# Nanobody variants against a bacterial cupin domain protein

Target, a bacterial cupin domain protein: MGAAATRPYLVRHLRDAAVVACPCGVSHRIFTRADTPVANLHVTEITDSRKHFHRKSSEYYYILEGSGHMELGDDVIPVEPGTAVIIPPGTAHRAYGNLKALIVVIPAAEHGDEYFADAGQGPAQTR

Starting nanobody (numbered sequentially along the chain): EVQLQASGGGLVQAGGSLRLSCAASGSDFKILVTAWYRQSPGKERELVAKSTKFNKYYADSVKGRFTISNDAAKNTVDLQMNSLKPEDTAVYYCNALVVIIRDDDWESADVWGQGTQVTVSS

The two are predicted to dock like this:
Amino acid sequence: MGAAATRPYLVRHLRDAAVVACPCGVSHRIFTRADTPVANLHVTEITDSRKHFHRKSSEYYYILEGSGHMELGDDVIPVEPGTAVIIPPGTAHRAYGNLKALIVVIPAAEHGDEYFADAGQGPAQTR
Amino acid sequence: EVQLQASGGGLVQAGGSLRLSCAASGSDFKILVTAWYRQSPGKERELVAKSTKFNKYYADSVKGRFTISNDAAKNTVDLQMNSLKPEDTAVYYCNALVVIIRDDDWESADVWGQGTQVTVSS
């Protein structure tokens, strides 16, 4: 409610981001659709994500720390700090290992736009 | 169901040290975030330290004096408190964000331990 709340920009530190936990790891949701429809910006710590795809959004991954692998469609590639990946809608993907990644979702994720490749075509449940 | 048990509190002279321990128990769970909070009478509970696999955070008032650490073999998270001051006197609570795997589904839970009293005398 102060004067700072009307600034033409947003600043949020990773330590202040909302935290979402899943079996895959933990996601620090720095900017989401609540802030802007343009894109999500997350830093996610991943041990093993379930293979999934989106019908509307593309995802950019940039590996910040750690090492592991990504499944991209039928391919498996090793990833390390500095690896960047663009994942278009419809491409199933999975990350595993011990990874800290910057993830940008474009446009910002709509609720229910996550589908599991091994559970059919219905929207994924998230907790 | 996941339960947390905090222990290790007590009375200590200023300048002394204590080690708090938080033990997690339950079936088919995974700990993703651990934290220690403290609360003095008449004040709000405040975050002291927080840990994820790649990130650690400490409140400015304890930075350099307190260290959060995990012991996977004992399924515990500890808070080593050095150079204690009277203003560190509080009830300390451990906290964890966990995921619980059930059937072909899962849920997350924000779990709290019982408090343990730390008293630092001048």

All structures and outcomes below are a computational model's predictions about the interface, and none was measured in a laboratory.

## The CDR2 and CDR3 contact patches

The variant with arginine in place of the binder's Asn55 and leucine in place of Val99 was predicted to reduce affinity greatly relative to the starting design. In CDR2, Asn55 had donated or accepted hydrogen bonds with target Glu45 and Lys100, while in CDR3, Val99 had rested against target Ala21, Cys22 and Pro23. The variant could not be placed reliably on the target. Arginine may have been repelled by Lys100, or leucine may have fitted its site poorly, but the effects could not be separated. The starting design remained the incumbent, the best design so far.

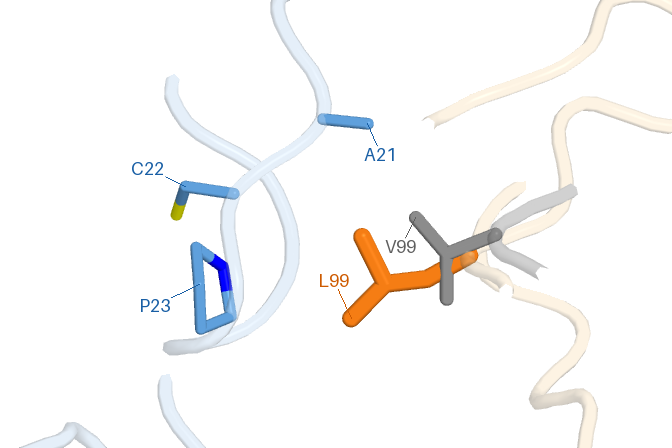
Leucine in place of Val99 beside target Ala21, Cys22 and Pro23, with the old side chain gray, the new one orange and target residues blue. Dashes in these pictures mark polar contacts in a single prediction; the text counts only contacts that most of the models share.

Engineered into the incumbent, leucine in place of Asn55 and aspartate in place of Tyr57 tightened predicted binding. Leu55 gave up the asparagine's hydrogen bonds and settled against target Leu14 and His28, suggesting that this CDR2 site could accommodate a hydrophobic group. Asp57 kept the tyrosine's contact with target Arg15 and added a salt bridge to it. Either mutation could have supplied the gain, and both were carried forward.

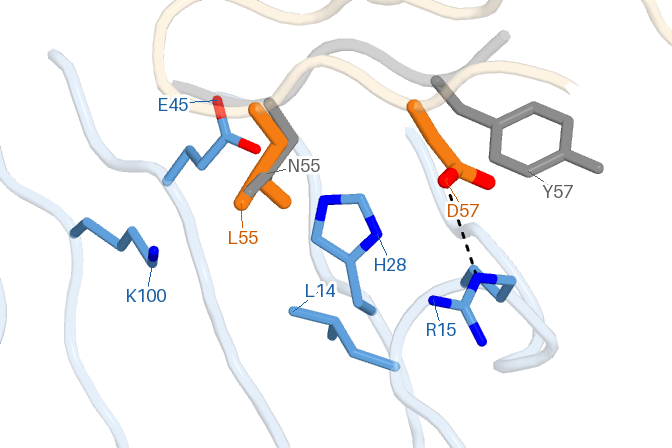
Leucine in place of Asn55 and aspartate in place of Tyr57, with target Leu14, Arg15, His28, Glu45 and Lys100.

## CDR1 and the edges of the interface

With lysine in place of Leu32, computed affinity was higher than the incumbent's. This CDR1 leucine had lain against target Ala21, Gly25 and Val26. The lysine retained Ala21 and Val26 and formed a hydrogen bond to the backbone of target Pro23, while the binder's Lys30 lost its own bonds to that backbone and to target Thr47. The binder's Val33 also came to touch target Val26, and Leu55 reached target Lys100. With one hydrogen bond largely replacing another, the benefit may have come from the better fit of a long, unbranched side chain. This variant became the incumbent.

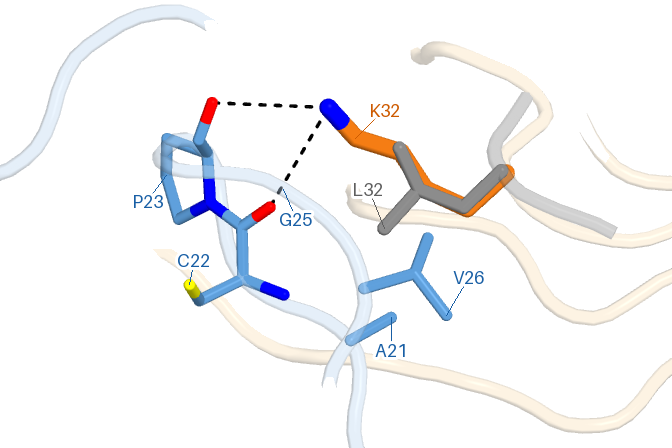
Lysine in place of Leu32, with target Ala21, Cys22, Pro23, Gly25 and Val26.

There was reason to expect that glycine in place of Asp103 would make binding neither stronger nor weaker. Neither residue made a lasting contact with the target from this CDR3 position, which probably explained why the side chain and its charge were dispensable. The mutation was not retained.

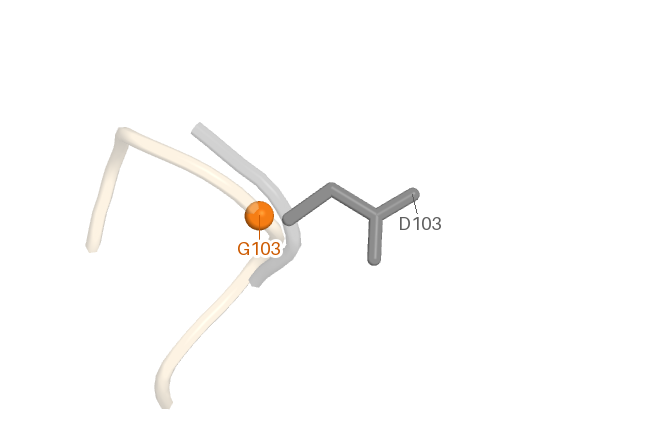
Glycine in place of Asp103, with no target residue near enough to be drawn.

Given asparagine in place of Lys53, the model expected essentially unaltered binding. Both CDR2 residues made a backbone hydrogen bond with target Glu45 and a hydrogen bond with target Asn98, and only the lysine's additional packing against Asn98 disappeared. The hydrogen bonds therefore seemed to matter more than side-chain length or positive charge. The incumbent kept Lys53.

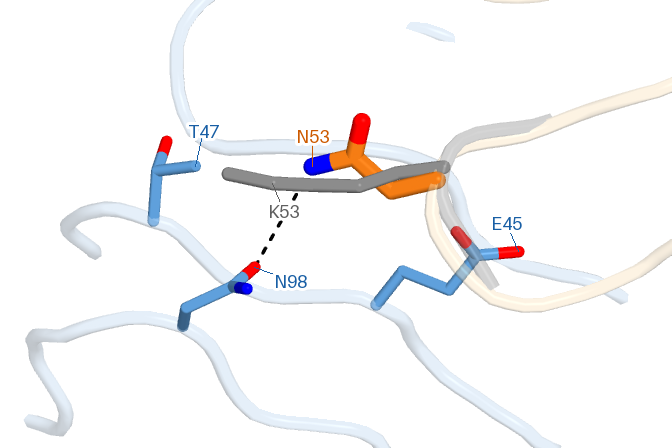
Asparagine in place of Lys53, with target Glu45, Thr47 and Asn98.

## CDR2 between target Glu45 and Arg15

According to the model, combining tyrosine in place of Phe54, glycine in place of Asp57 and alanine in place of Ser108 likely diminished binding severely. The binder's Phe54 had nestled among target Glu45, Glu65, Gly66, Asn98, Leu99 and Lys100, with its backbone hydrogen-bonded to Glu45. Asp57 had paired with target Arg15, and Ser108 in CDR3 had only grazed target Ala21. No dependable complex emerged for the variant. An added hydroxyl might have crowded the phenylalanine's site, and glycine removed the side chain facing Arg15, but no single cause was established. The incumbent was kept.

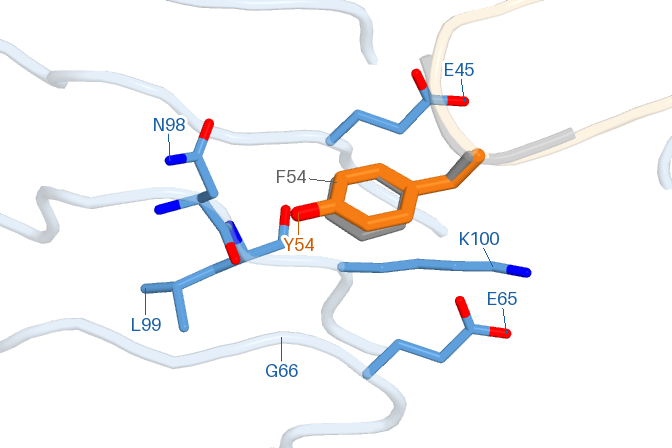
Tyrosine in place of Phe54, with target Glu45, Glu65, Gly66, Asn98, Leu99 and Lys100.

Asparagine in place of Thr52, together with arginine in place of Ser108, was modelled as a strongly affinity-reducing change. The binder's Thr52 had both hydrogen-bonded to and pressed against target Glu45, and the variant's position on the target was left uncertain. Asparagine can also form hydrogen bonds, but its different reach may have spoiled the geometry. Alternatively, a bulky arginine may have found no room near target Ala21. Neither mutation was adopted.

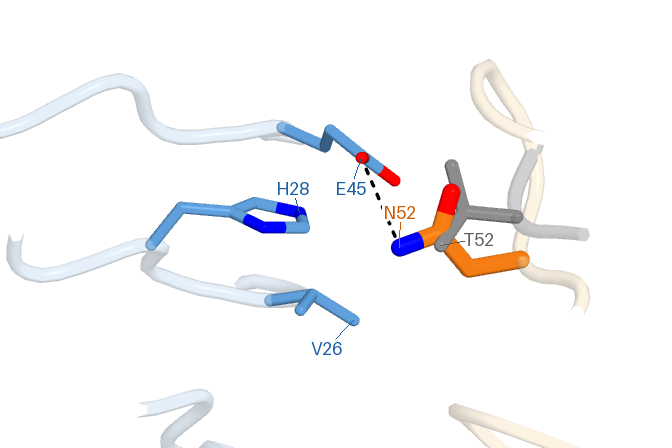
Asparagine in place of Thr52, with target Val26, His28 and Glu45.

Introduced into the incumbent, isoleucine in place of Asp57 loosened predicted binding. It still touched target Arg15 but could not form the salt bridge. Elsewhere, the binder's Leu55 lost contact with target Lys100, and its Leu97 gained contact with target Val19. A branched aliphatic side chain was plausibly a poor partner for the arginine's charged guanidinium group, and Asp57 stayed.

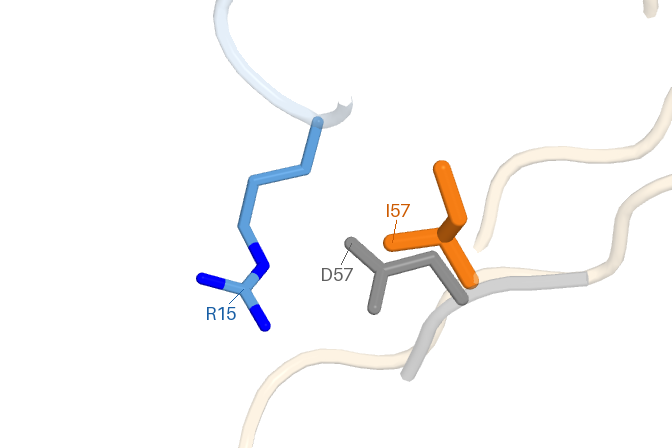
Isoleucine in place of Asp57, beside target Arg15.

For tyrosine in place of Asp57 with threonine in place of Ser108, computed affinity was similar to the incumbent's. The restored Tyr57 lay against target Arg15 without a salt bridge, Thr108 made fuller contact with target Ala21, and the binder's Val33 drew away from target Val26. Aromatic rings can interact favorably with arginine, so tyrosine may have offered something that isoleucine could not. Compensation by Thr108 was also possible. The incumbent was unchanged.

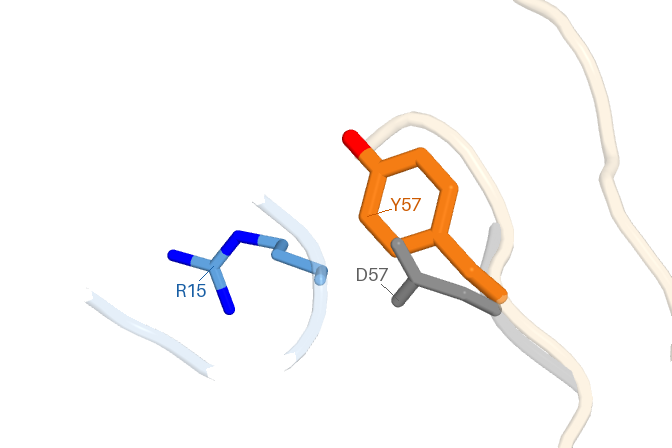
Tyrosine in place of Asp57, beside target Arg15.

Glycine in place of Asp57, this time alone, was expected to make binding much weaker. Both the packing and the salt bridge with target Arg15 vanished, leaving the position with no persistent contact, and glycine may also have made the backbone more flexible. This mutation could by itself have accounted for the earlier triple variant's decline, which thus said little about Tyr54 or Ala108. It was discarded.

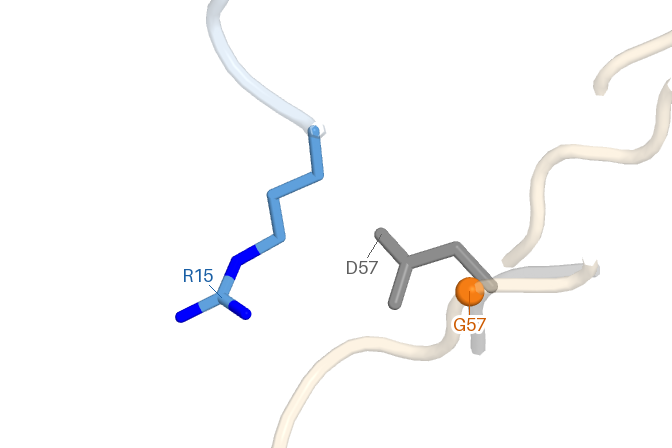
Glycine in place of Asp57, beside target Arg15.

Given leucine in place of Phe54 and asparagine in place of Asp57, the model expected greatly diminished binding. It found no convincing arrangement of the two proteins. Leucine lacked the broad, flat ring that had spanned the site between target Glu45, Glu65 and Lys100, and asparagine lacked the charge that had attracted target Arg15. Either loss could have been responsible, and neither mutation was kept.

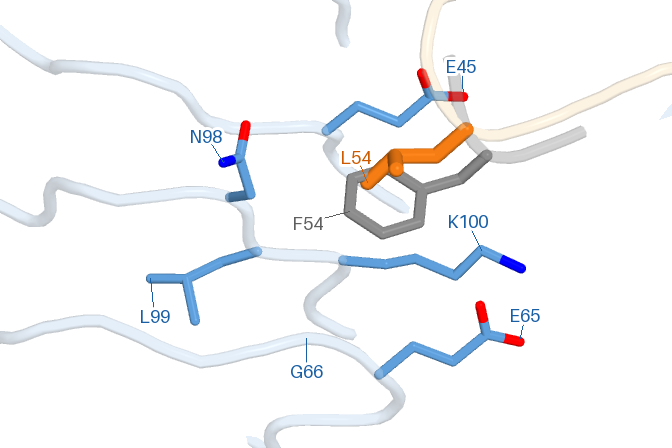
Leucine in place of Phe54, with target Glu45, Glu65, Gly66, Asn98, Leu99 and Lys100.

By the model's account, threonine in place of Phe54 with phenylalanine in place of Leu97 likely diminished binding sharply. Again the binding geometry was unresolved. The small, polar threonine would probably have left much of the Phe54 site empty, while a ring at CDR3 position 97 may have been too large where leucine had met target Ala21. The incumbent stood.

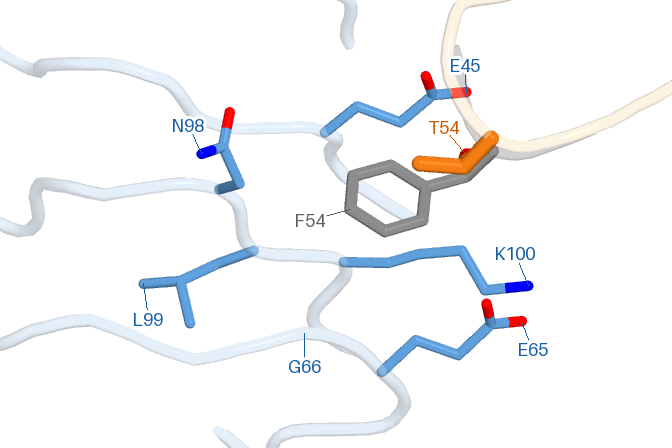
Threonine in place of Phe54, overlaid on the earlier design's pose, with target Glu45, Glu65, Gly66, Asn98, Leu99 and Lys100.

## Contacts around target Ala21 to Pro23

Glutamine in place of Val99 was predicted to be a strongly affinity-reducing mutation. It touched the same target residues as valine, Ala21, Cys22 and Pro23, but contacts shifted elsewhere. The binder's Leu97 gained target Val19 and Val20, and its Trp106 gained Val20, while Lys32 lost target Val26 and Leu55 lost target Leu14 and His28. A longer, polar side chain on this nonpolar stretch may have displaced the binder enough to disturb the other loops. Val99 was retained.

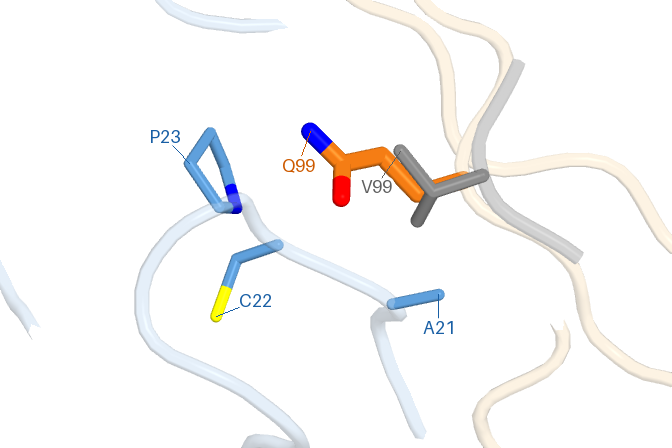
Glutamine in place of Val99, with target Ala21, Cys22 and Pro23.

Placed alone into the incumbent, threonine in place of Ser108 preserved predicted binding. The extra methyl group firmed up the contact with target Ala21, while the binder's Val33 again separated from target Val26. The mutation was not adopted. Its neutrality suggested that Tyr57 had needed no compensation in the earlier pairing and was roughly as good as Asp57. By extension, Leu55 was the likelier source of the gain when it and Asp57 were introduced together.

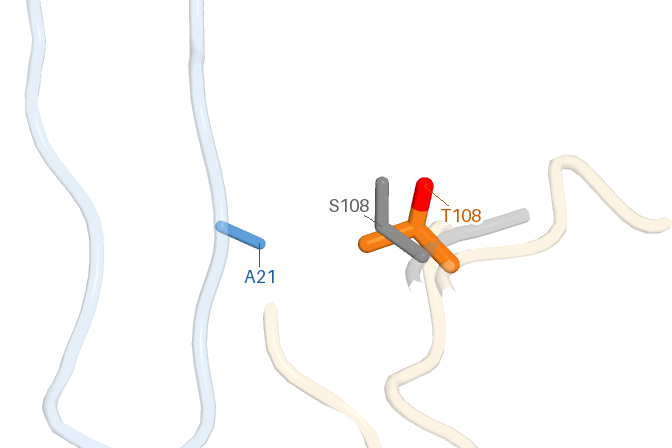
Threonine in place of Ser108, beside target Ala21.

With isoleucine in place of Leu55, phenylalanine in place of Ile101 and phenylalanine in place of Arg102, computed affinity was higher than the incumbent's. Ile55 kept the leucine's contacts with target Leu14, His28 and Lys100. In CDR3, Phe101 reached target Pro23, whereas Ile101 had made no stable contact, and position 102 remained unengaged with either residue. Aromatic rings often stack well against proline, making Phe101 a plausible contributor, although no variant isolated it. All three mutations entered the new incumbent.

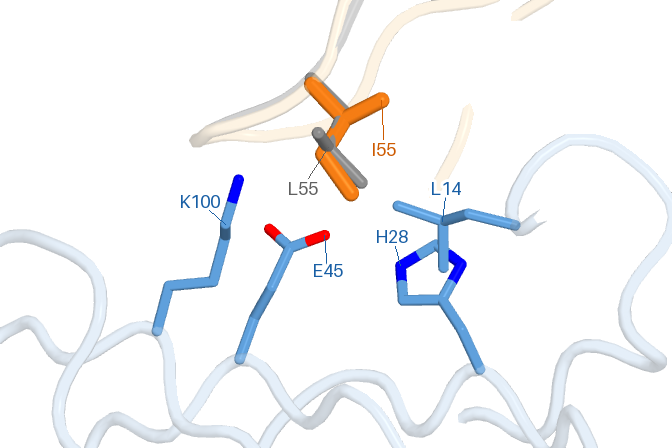
Isoleucine in place of Leu55, with target Leu14, His28, Glu45 and Lys100.

Serine in place of Ile55, leucine in place of Val99 and tyrosine in place of Trp106 were together expected to make binding much weaker. Ser55 lost the isoleucine's hold on target Leu14, His28 and Lys100. Leu99 kept the valine's partners, while the smaller Tyr106 in CDR3 retained target Pro23 but not Cys22. The binder's Lys32 also lost target Val26 and its hydrogen bond to Pro23, and Lys53 lost its backbone bond with target Glu45. New contacts, of the binder's Lys53 with target Thr47 and its Leu97 with target Val19 and Val20, apparently did not compensate. Reduced hydrophobic contact in both loops was a plausible cause, and the variant was set aside.

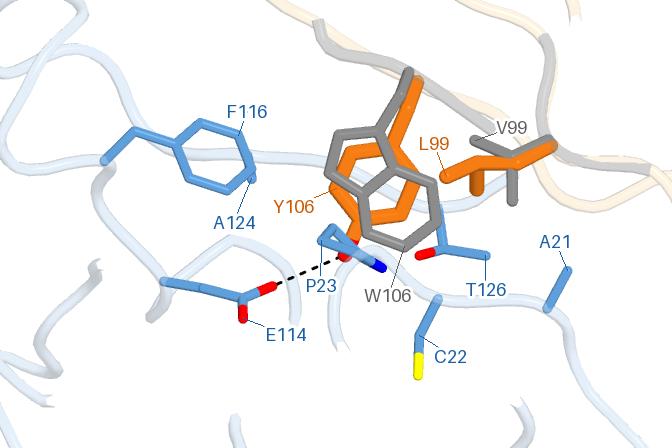
Tyrosine in place of Trp106 and leucine in place of Val99, with the old binder overlaid on the new pose, near target Ala21, Cys22, Pro23, Glu114, Phe116, Ala124 and Thr126.

Given methionine in place of Lys32, the model expected about the same binding. Methionine lay against target Ala21, Gly25 and Val26 and made no hydrogen bond to Pro23. Since it matched lysine, which had surpassed leucine, a flexible, unbranched chain appeared more important here than charge or that bond. Lys32 remained.

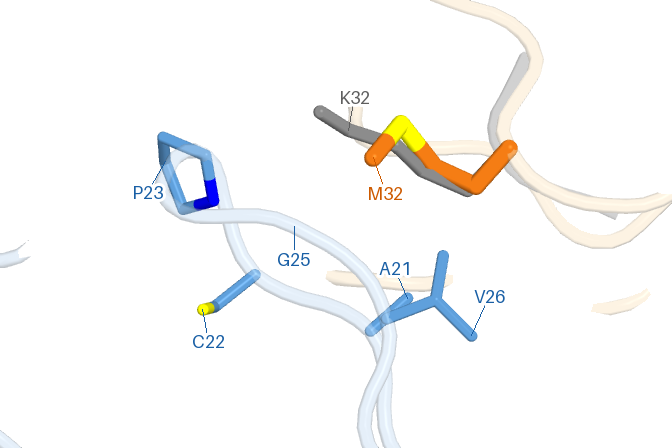
Methionine in place of Lys32, with target Ala21, Cys22, Pro23, Gly25 and Val26.

## The whole interface

The best design overall carried Lys32, Ile55, Asp57, Phe101 and Phe102. It was predicted to bind far better than the starting nanobody, with a confidently modelled interface.

Final sequence: EVQLQASGGGLVQAGGSLRLSCAASGSDFKIKVTAWYRQSPGKERELVAKSTKFIKDYADSVKGRFTISNDAAKNTVDLQMNSLKPEDTAVYYCNALVVIFFDDDWESADVWGQGTQVTVSS

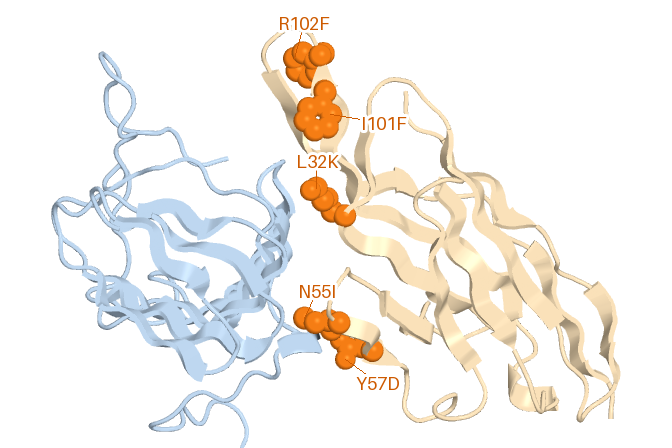
The whole final complex, with the target pale blue, the binder pale orange and side chains that differ from the start as orange spheres.

The predictions favored a binder that gripped two areas of the target. On the stretch from target Ala21 to Val26, they favored a long, unbranched lysine or methionine at binder position 32 and a compact, nonpolar valine at 99, supported by Val33, Leu97 and the rings of Phe101 and Trp106. Around target Glu45 and Asn98, the favored designs kept the binder's hydrogen-bonding Thr52, lysine or asparagine at 53, and Phe54. Every replacement of Phe54 fared badly, though always alongside other mutations. Binder position 55 suited leucine or isoleucine against target Leu14, His28 and Lys100.

Facing target Arg15, the predictions favored aspartate or tyrosine at binder position 57, with the caveat that Asp57 was not among the final model's contacts. There, the binder's Lys50 hydrogen-bonded to the Arg15 backbone, and its framework Lys63 placed a like charge nearby. Binder positions 103 and 108 tolerated glycine and threonine, respectively, without benefit. The clearest things to avoid were glycine or isoleucine at 57 and glutamine at 99, with arginine or serine at 55 and leucine at 99 suspect only from combined variants.